# Designing an antibody against a bacterial arsenate reductase

An arginine in a surface loop of arsenate reductase is the landmark of this binding site. Its positively charged side chain can donate hydrogen bonds and form salt bridges, and it sits just ahead of a pair of prolines that lead into a helix rich in charged residues.

The target sequence is: MSDDTCLYFNPACSNCRGARDLLDERGVPVRIVEYLDERPGREELERLMGMLGIQDPREMMRSKEPQYAELGLATAGRDALLDAIVAHPILLQRPILVRGGRAIIARPPERLLELLAEDPAG

The starting binder is an antibody Fv, with heavy and light variable domains: VH: EVQLVESGAEVKKPGSSVKVSCKASGDTSEYPYYSWVRQAPGQGLEWMGGIIPILGYANYAQKFQGRVTITADESTSTAYMELSSLRSEDTAVYYCARDELRDSPSGDDFYVMDVWGQGTTVTVSS VL: QSALTQPASVSGSLGQSVTISCTGSSSDIGDDGYVSWYQQHPGKAPNLMIYDDNRASGVSNRFSGSKSGNTASLTISGLQAEDEADYYCSSFNSKRIHVFGGGTKLTVL

Structure prediction before any mutation:
């Protein structure tokens, strides 16, 4: 890949489609990661946290999903949270744009413009 | 509580431009979004476009692409809509509105225009 | 030539119910469109009443919204004189832009 740009994507999500469309409008090549199928593992999720600059996995999670309440994730420890995302990828917040060793949760999708305005270091 | 106050009424000649302002107060959103909607006399509402000031991102309805420019000044919490090459059919009330991000049951986000300015009457006559 | 189609007018008597329809394409209303309803009294700015199937803050439970396929509906029960107004549907559509219906004048008889 000539650039380390990828978008964590769910085709059923309008925010994801909005982010993809905006990247296309701006001529930004991007690798689409359909994370429900590609299922990120523990190491990948930890890299995402680092690139997002977050310490609590809940900051990249969808608290409204049934699994969040069913697994008691509001009070769970870090390892349990990451294991839950591995087991249930729907728990991962989307879209996530990764570029040049940094990441942003693009909600609203236009937020991705903050990452494009920088020249990410690889 | 968000409030929007628009600039005063304007009378313009065909071929000129108009710039309407919308001053926001009380908006604590991290990424405030403001829309412009117009209404010609006896006609319906038309969305013209909107802006996220902190991102400098504006988008436009296809009908107005090329004639409308939406900008903002973050230091004064003011959005602007400029419509060029005015014609008599541009006579309308121009509203600014604040878009609020809402969640859907499916977990998607969508915008609604939950706060509106009082409207600015623009009259284009020769 | 509004993106969304509404009847030009509807009427009902005090205390009755009326339903205003809003029809559009699958991209404007279908699975990815989110319909809102605005009330506008003469000389006033529009006022948000319904977003998706939720009432805006302070809106009477006489107002309800629903959607089936590519048609959204606003139902007003227990009609009151002050409900006489213009009603607009809008959609935040699959392209994440706003589109409006042509509006419906509600007359309370």
């Amino acid at each position: 890949m000539s650039d380390d740009t990828c978008l964590y994507f769910n085709p059923a999500c309008s925010n994801c489609r909005g982010a993809r469309d905006l990247l296309d409008e701006r001529g930004v090549p991007v690798r689409i990661v359909e994370y429900l199928d590609e299922r990120p593992g523990r190491e990948e999720l930890e890299r995402l946290m680092g690139m997002l600059g977050i310490q609590d996995p809940r900051e990249m999670m969808r608290s409204k999903e049934p699994q969040y309440a069913e697994l008691g994730l509001a009070t769970a420890g870090r390892d349990a949270l990451l294991d839950a995302i591995v087991a249930h990828p729907i728990l991962l917040q989307r879209p996530i744009l990764v570029r040049g060793g940094r990441a942003i949760i693009a909600r609203p999708p236009e937020r991705l413009l903050e990452l494009l305005a920088e020249d990410p270091a690889g | 509580e968000v409030q929007l106050v628009e600039s005063g009424a304007e009378v313009k000649k065909p071929g000129s431009s108009v710039k309407v302002s919308c001053k926001a107060s009380g908006d604590t959103s991290e990424y405030p979004y403001y829309s412009w909607v117009r209404q010609a006399p006896g006609q319906g509402l038309e969305w013209m476009g909107g802006i996220i000031p902190i991102l400098g991102y504006a988008n436009y309805a296809q009908k107005f692409q090329g004639r409308v420019t939406i900008t903002a000044d973050e230091s004064t919490s003011t959005a602007y809509m400029e419509l060029s090459s005015l014609r008599s059919e541009d006579t309308a009330v121009y509203y600014c509105a604040r878009d609020e991000l809402r969640d859907s049951p499916s977990g998607d986000d969508f915008y609604v225009m939950d706060v509106w300015g009082q409207g600015t009457t623009v009259t284009v006559s020769s | 030539q509004s993106a969304l189609t509404q009847p030009a007018s509807v009427s009902g008597s005090l205390g009755q119910s009326v339903t205003i329809s809003c029809t559009g394409s699958s991209s404007d209303i279908g699975d990815d469109g989110y319909v809102s309803w605005y009330q506008q009294h003469p000389g006033k700015a529009p006022n948000l009443m319904i977003y998706d199937d939720n009432r805006a803050s302070g809106v009477s439970n006489r107002f309800s919204g629903s959607k089936s396929g590519n048609t959204a509906s606003l139902t007003i029960s227990g009609l009151q004189a002050e409900d006489e107004a213009d009603y607009y549907c809008s959609s935040f559509n699959s392209k994440r832009i706003h589109v409006f219906g042509g509006g419906t004048k509600l007359t309370v008889l």

Residues are numbered sequentially along each chain, without an antibody numbering scheme, and binder residues are marked heavy or light. Every structure and binding effect described here is a computational prediction, not a measurement. Each variant is built on and compared with the current lead, initially the starting design.

## The heavy chain around the target's Arg107

Is binding lower or higher with arginine in place of heavy Tyr31, tryptophan in place of heavy Asp109 and leucine in place of heavy Tyr111?

Prediction: much lower. In the current lead, heavy Tyr31 in CDR-H1 lies against the target's Arg111 and Glu114 and hydrogen bonds to both. In CDR-H3, heavy Asp109 forms a salt bridge with target Arg107, the landmark arginine, while heavy Tyr111 grazes target Pro108. The variant cannot be placed reliably on the target, and no single substitution can be blamed.

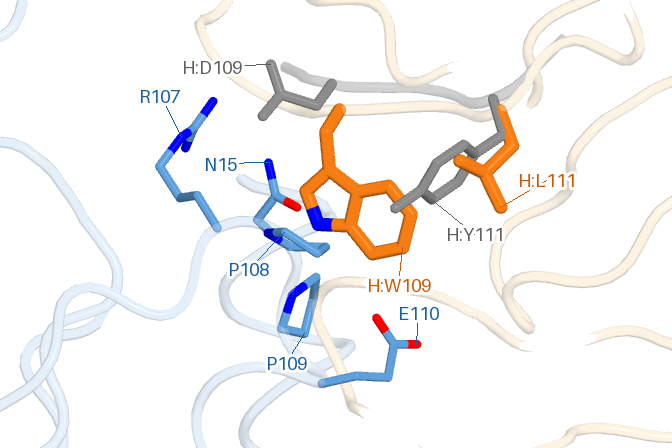
Tryptophan in place of heavy Asp109 and leucine in place of heavy Tyr111, overlaid on the earlier pose near target Asn15 and Arg107 through Glu110, with old side chains gray, new ones orange and target residues blue. In every panel, a dashed line is a polar contact in that particular model; only those that persist from model to model count as bonds in the text.

In which direction does glutamate in place of heavy Asp103 push binding?

Prediction: upward. This CDR-H3 aspartate pairs with the target's Lys64. Glutamate keeps that salt bridge and adds one to target Arg107, probably because its extra methylene lets the charge reach both. Nearby, heavy Asp109 gains packing and a backbone hydrogen bond with target Asn15, while light Arg96 loses its hydrogen bond to that residue. The variant becomes the current lead.

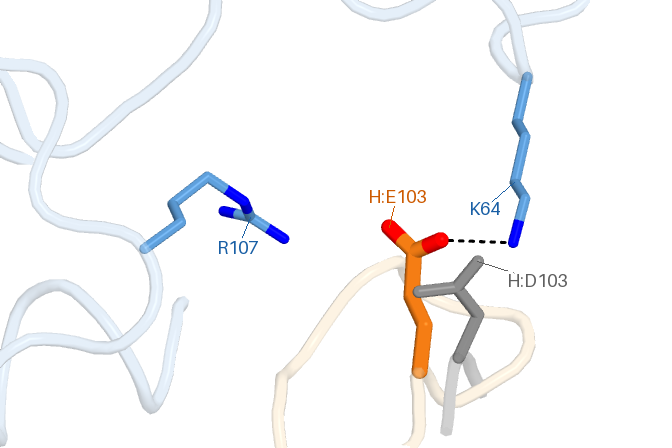
Glutamate in place of heavy Asp103, with target Lys64 and Arg107.

Is it favourable for binding to put valine in place of heavy Tyr57, valine in place of heavy Ser104 and phenylalanine in place of heavy Tyr111?

Prediction: no, strongly unfavourable. Heavy Tyr57 in CDR-H2 rests against the target's Glu110 and Leu113, whereas heavy Ser104 and Tyr111 only brush target Lys64 and Pro108, respectively. Losing the CDR-H2 ring is a plausible cause, but the substitutions come together and the modelled complex is too uncertain to show new contacts.

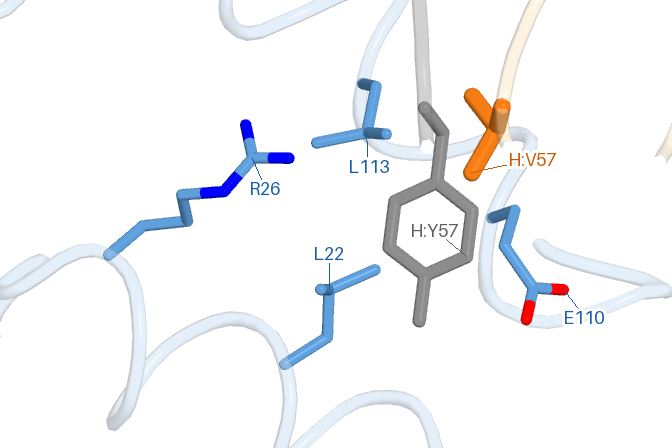
Valine in place of heavy Tyr57, with target Leu22, Arg26, Glu110 and Leu113.

## The middle of CDR-H3

Does binding end up lower or higher with valine in place of heavy Ser106?

Prediction: neither; essentially the same. Serine skims the target's Arg62 and Arg94, and valine skims only Arg62. Neither side chain seems engaged enough to matter, and serine stays.

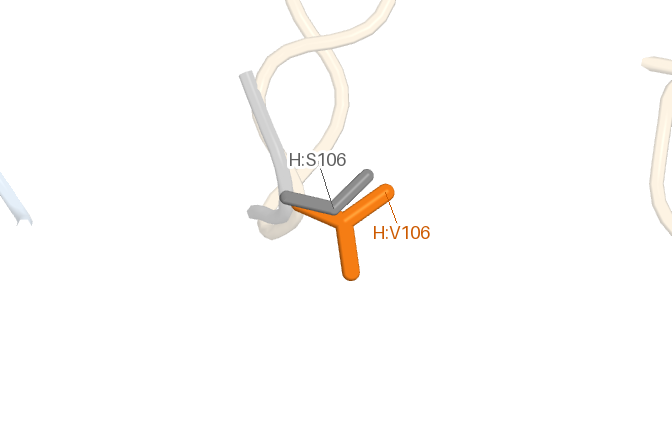
Valine in place of heavy Ser106, with no target residue close enough to draw.

Which way does phenylalanine in place of heavy Asp108 move binding?

Prediction: sharply downward. Aspartate hydrogen bonds to the target's Ser14, at the start of a helix. Phenylalanine still touches that serine but cannot supply the bond, and neighbouring heavy Asp109 loses its backbone hydrogen bond to target Asn15. The spot appears to suit a small polar acceptor better than a bulky ring.

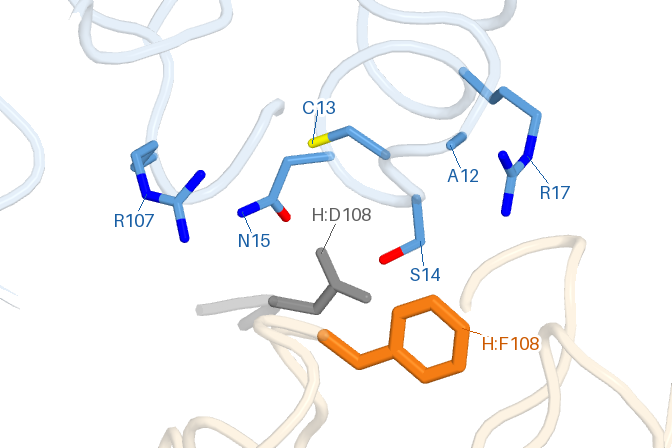
Phenylalanine in place of heavy Asp108, with target Cys13, Ser14, Asn15, Arg17 and Arg107.

Is leucine in place of heavy Asp109 a favourable change?

Prediction: yes, favourable. Leucine gives up the salt bridge to target Arg107 and a side-chain hydrogen bond to target Asn15. It keeps the backbone bond to Asn15 and nestles against the target's Asn15, Arg107 and Pro108, while heavy Gly107 gains its own backbone bond to that asparagine.

With heavy Glu103 already pairing with the arginine, covering the proline and the arginine's carbon stem may be worth more than another charge. The earlier tryptophan is much bulkier and comes with other substitutions, so it does not test this idea. The leucine variant becomes the current lead.

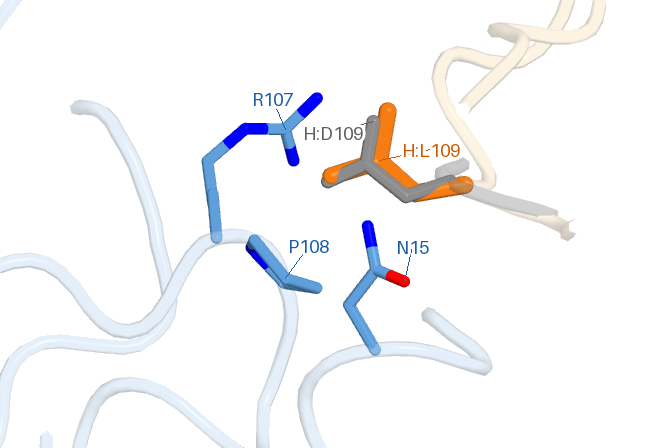
Leucine in place of heavy Asp109, with target Asn15, Arg107 and Pro108.

## CDR-L1 and the target's Arg17

Is binding lower or higher after putting glutamate in place of light Asp32?

Prediction: about the same. Either acid forms a salt bridge with the target's Arg17. Here the extra length finds no new partner, and the current lead keeps aspartate.

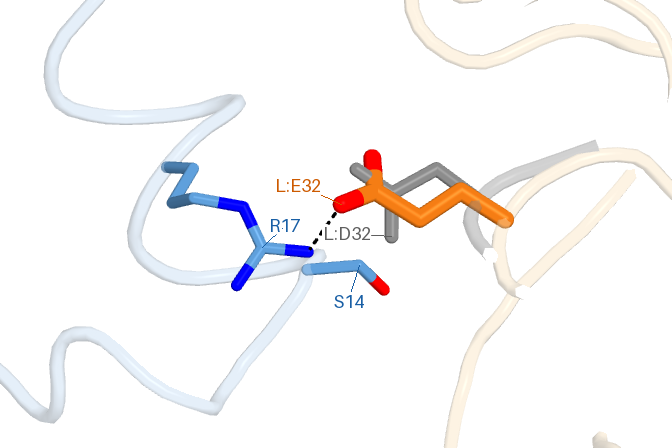
Glutamate in place of light Asp32, with target Ser14 and Arg17.

## CDR-H3 beside the target's Arg107 and Pro108

In which direction does histidine in place of heavy Tyr111 push binding?

Prediction: downward. Tyrosine makes only glancing contact with the target's Pro108 and Glu110, and histidine makes no lasting contact at all. So small a difference at the interface does not fully explain the loss.

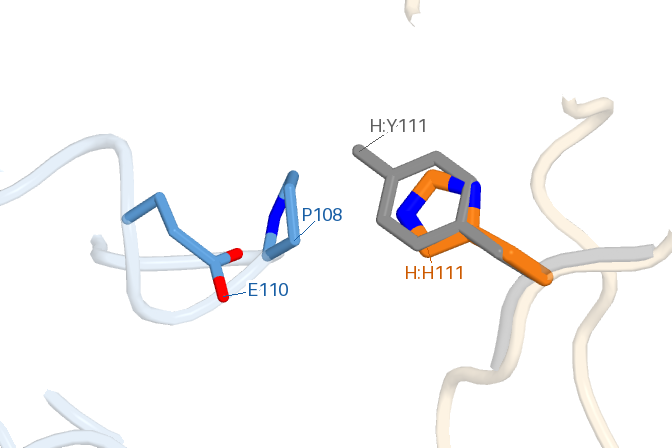
Histidine in place of heavy Tyr111, with target Pro108 and Glu110.

Does valine in place of heavy Tyr111 favour binding?

Prediction: no, it is unfavourable. Valine also falls out of steady touch with the target. Since a smaller polar ring and a short hydrophobic branch both fall short, tyrosine may fill space or support the loop's shape. It stays in the current lead.

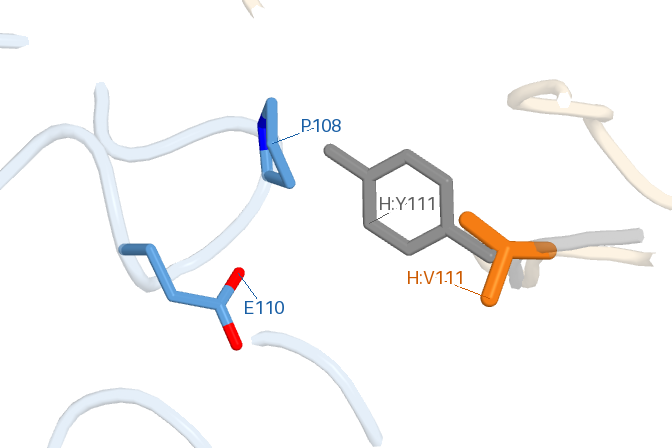
Valine in place of heavy Tyr111, with target Pro108 and Glu110.

Does histidine in place of heavy Gly107 leave binding lower or higher?

Prediction: neither; essentially unchanged. Histidine keeps the backbone hydrogen bond to target Arg107, drops the one to target Asn15 and leans on target Lys64. Heavy Leu55 gains contact with target Arg111, and light Tyr34 bonds to target Ser14. However, heavy Glu103 loses its bridge to target Arg107, and heavy Leu109 its packing against target Asn15. The gains and losses seem to cancel, and glycine stays.

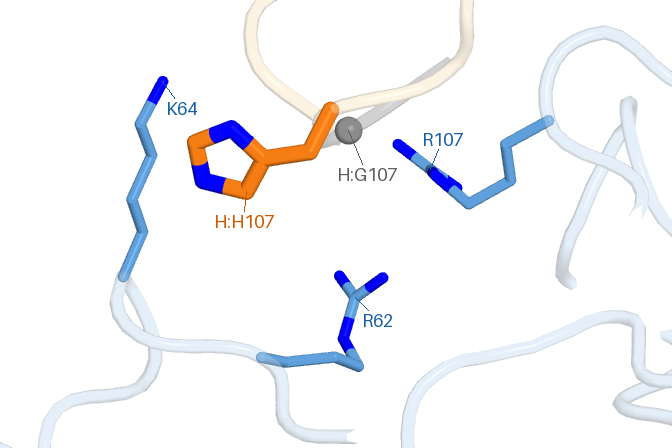
Histidine in place of heavy Gly107, with target Arg62, Lys64 and Arg107.

## Along the target helix from Pro109 to Glu114

Where does tyrosine in place of heavy Ile52 push binding?

Prediction: nowhere; it stays put. This CDR-H2 isoleucine sits against the target's Glu110. Tyrosine does too and adds a hydrogen bond to it, but heavy Tyr31 loses its bond to target Arg111, which may offset the gain. Isoleucine is retained.

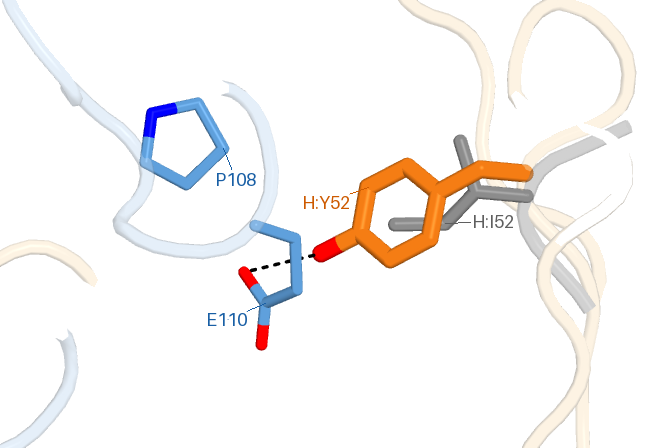
Tyrosine in place of heavy Ile52, with target Pro108 and Glu110.

Is lysine in place of light Arg96 a favourable substitution?

Prediction: no, unfavourable. In the current lead, this CDR-L3 arginine lies against the target's Pro109 and forms a salt bridge with its Glu110. Lysine loses both and hydrogen bonds to target Ser14 instead. The charge is unchanged, so arginine's reach and flat guanidinium group are probably what count.

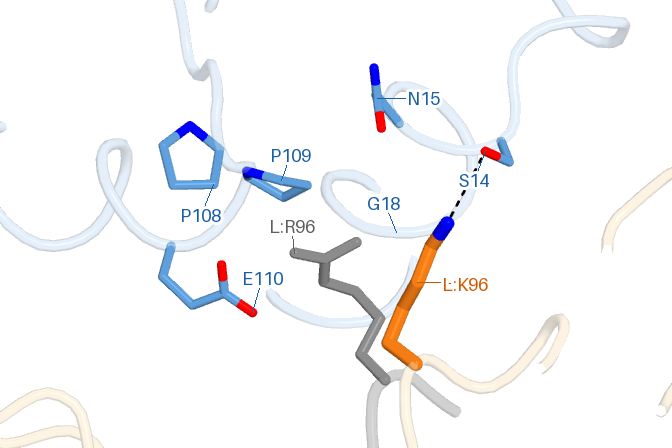
Lysine in place of light Arg96, with target Ser14, Asn15, Pro109 and Glu110.

Is binding lower or higher with phenylalanine in place of heavy Tyr31?

Prediction: much the same. Removing the hydroxyl costs the hydrogen bonds to the target's Arg111 and Glu114, but the ring still presses against both, and light Arg96 gains packing with target Glu110. Those bonds appear dispensable, though the substitution is not carried forward.

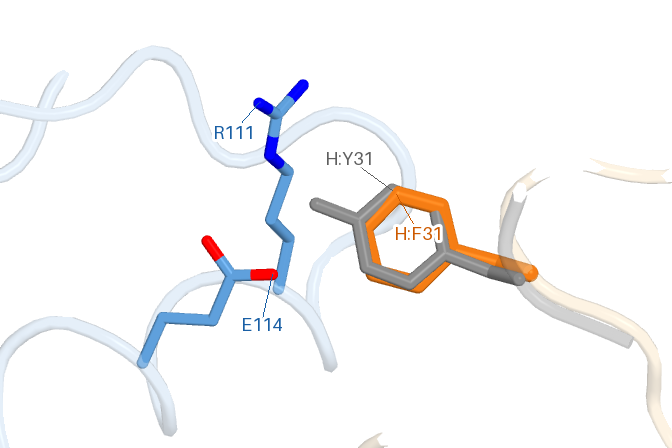
Phenylalanine in place of heavy Tyr31, with target Arg111 and Glu114.

Which way does tryptophan in place of heavy Tyr31 shift binding?

Prediction: it holds steady. The larger ring covers the same target residues, again without hydrogen bonds. Heavy Tyr57, light Tyr34 and light Arg96 gain contacts with the target's Leu22, Ser14 and Glu110, respectively, while heavy Gly107 and Leu109 give up some contact with target Asn15. The position seems to accept different aromatic rings, and tyrosine stays.

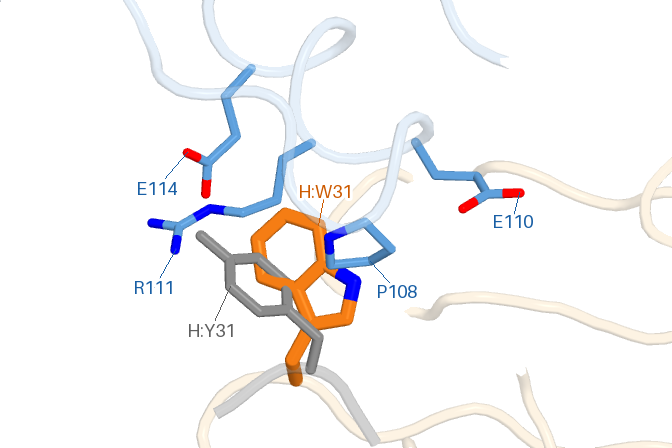
Tryptophan in place of heavy Tyr31, with target Pro108, Glu110, Arg111 and Glu114.

## Heavy-chain loop residues off the contact surface

Is it favourable to put methionine in place of heavy Tyr33, lysine in place of heavy Ile54 and tyrosine in place of heavy Phe110?

Prediction: yes, favourable. These positions lie in CDR-H1, CDR-H2 and CDR-H3, and none touches the target consistently before or after. Elsewhere, heavy Leu55, heavy Tyr57 and light Asp32 settle against the target's Arg111, Leu22 and Ser14, respectively. Target Asn15 loses its bond with the heavy Gly107 backbone and its packing with heavy Leu109.

The loops may be shifting subtly, but the contacts do not clearly explain the gain, and no one substitution can take the credit. The variant becomes the current lead.

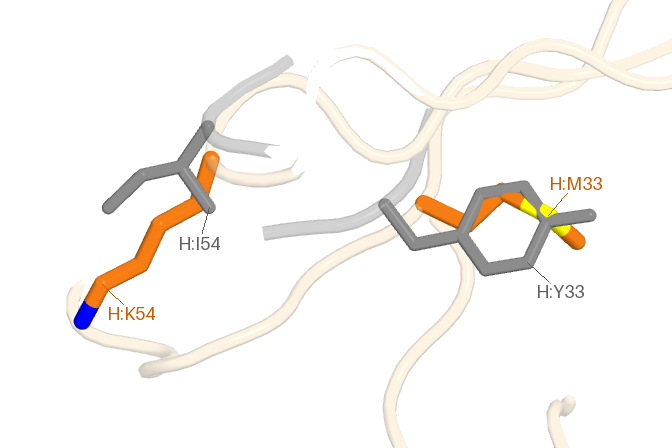
Lysine in place of heavy Ile54 and methionine in place of heavy Tyr33, with no target residue close enough to draw.

## The whole interface

The best design overall carries heavy Met33, Lys54, Glu103, Leu109 and Tyr110, with the light chain unchanged. It is predicted to bind far better than the starting design, and its interface is modelled with confidence.

Its sequence is: VH: EVQLVESGAEVKKPGSSVKVSCKASGDTSEYPMYSWVRQAPGQGLEWMGGIIPKLGYANYAQKFQGRVTITADESTSTAYMELSSLRSEDTAVYYCARDELRESPSGDLYYVMDVWGQGTTVTVSS VL: QSALTQPASVSGSLGQSVTISCTGSSSDIGDDGYVSWYQQHPGKAPNLMIYDDNRASGVSNRFSGSKSGNTASLTISGLQAEDEADYYCSSFNSKRIHVFGGGTKLTVL

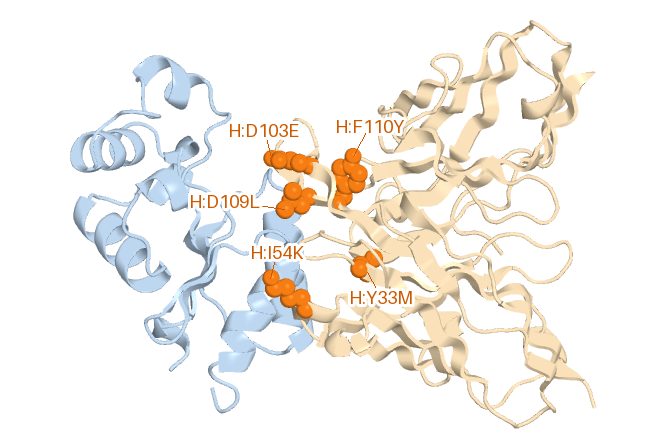
The final complex, with the target pale blue, the binder pale orange and side chains that differ from the start as orange spheres.

Around the target's Arg107, the predictions favour an acid at heavy 103 long enough to bridge it and target Lys64, together with leucine at heavy 109 to cover it and target Pro108. They also favour a small hydrogen-bond acceptor at heavy 108 for target Ser14, and arginine at light 96 for target Pro109 and Glu110. Either acid serves at light 32, and tyrosine, phenylalanine or tryptophan at heavy 31.

The predictions argue against a bulky ring at heavy 108, lysine at light 96, and smaller residues in place of heavy Tyr111, however slight its contacts look. Heavy Tyr57 seems worth keeping, and heavy Met33, Lys54 and Tyr110 are best taken as a set, since the evidence in both cases comes only from combined substitutions.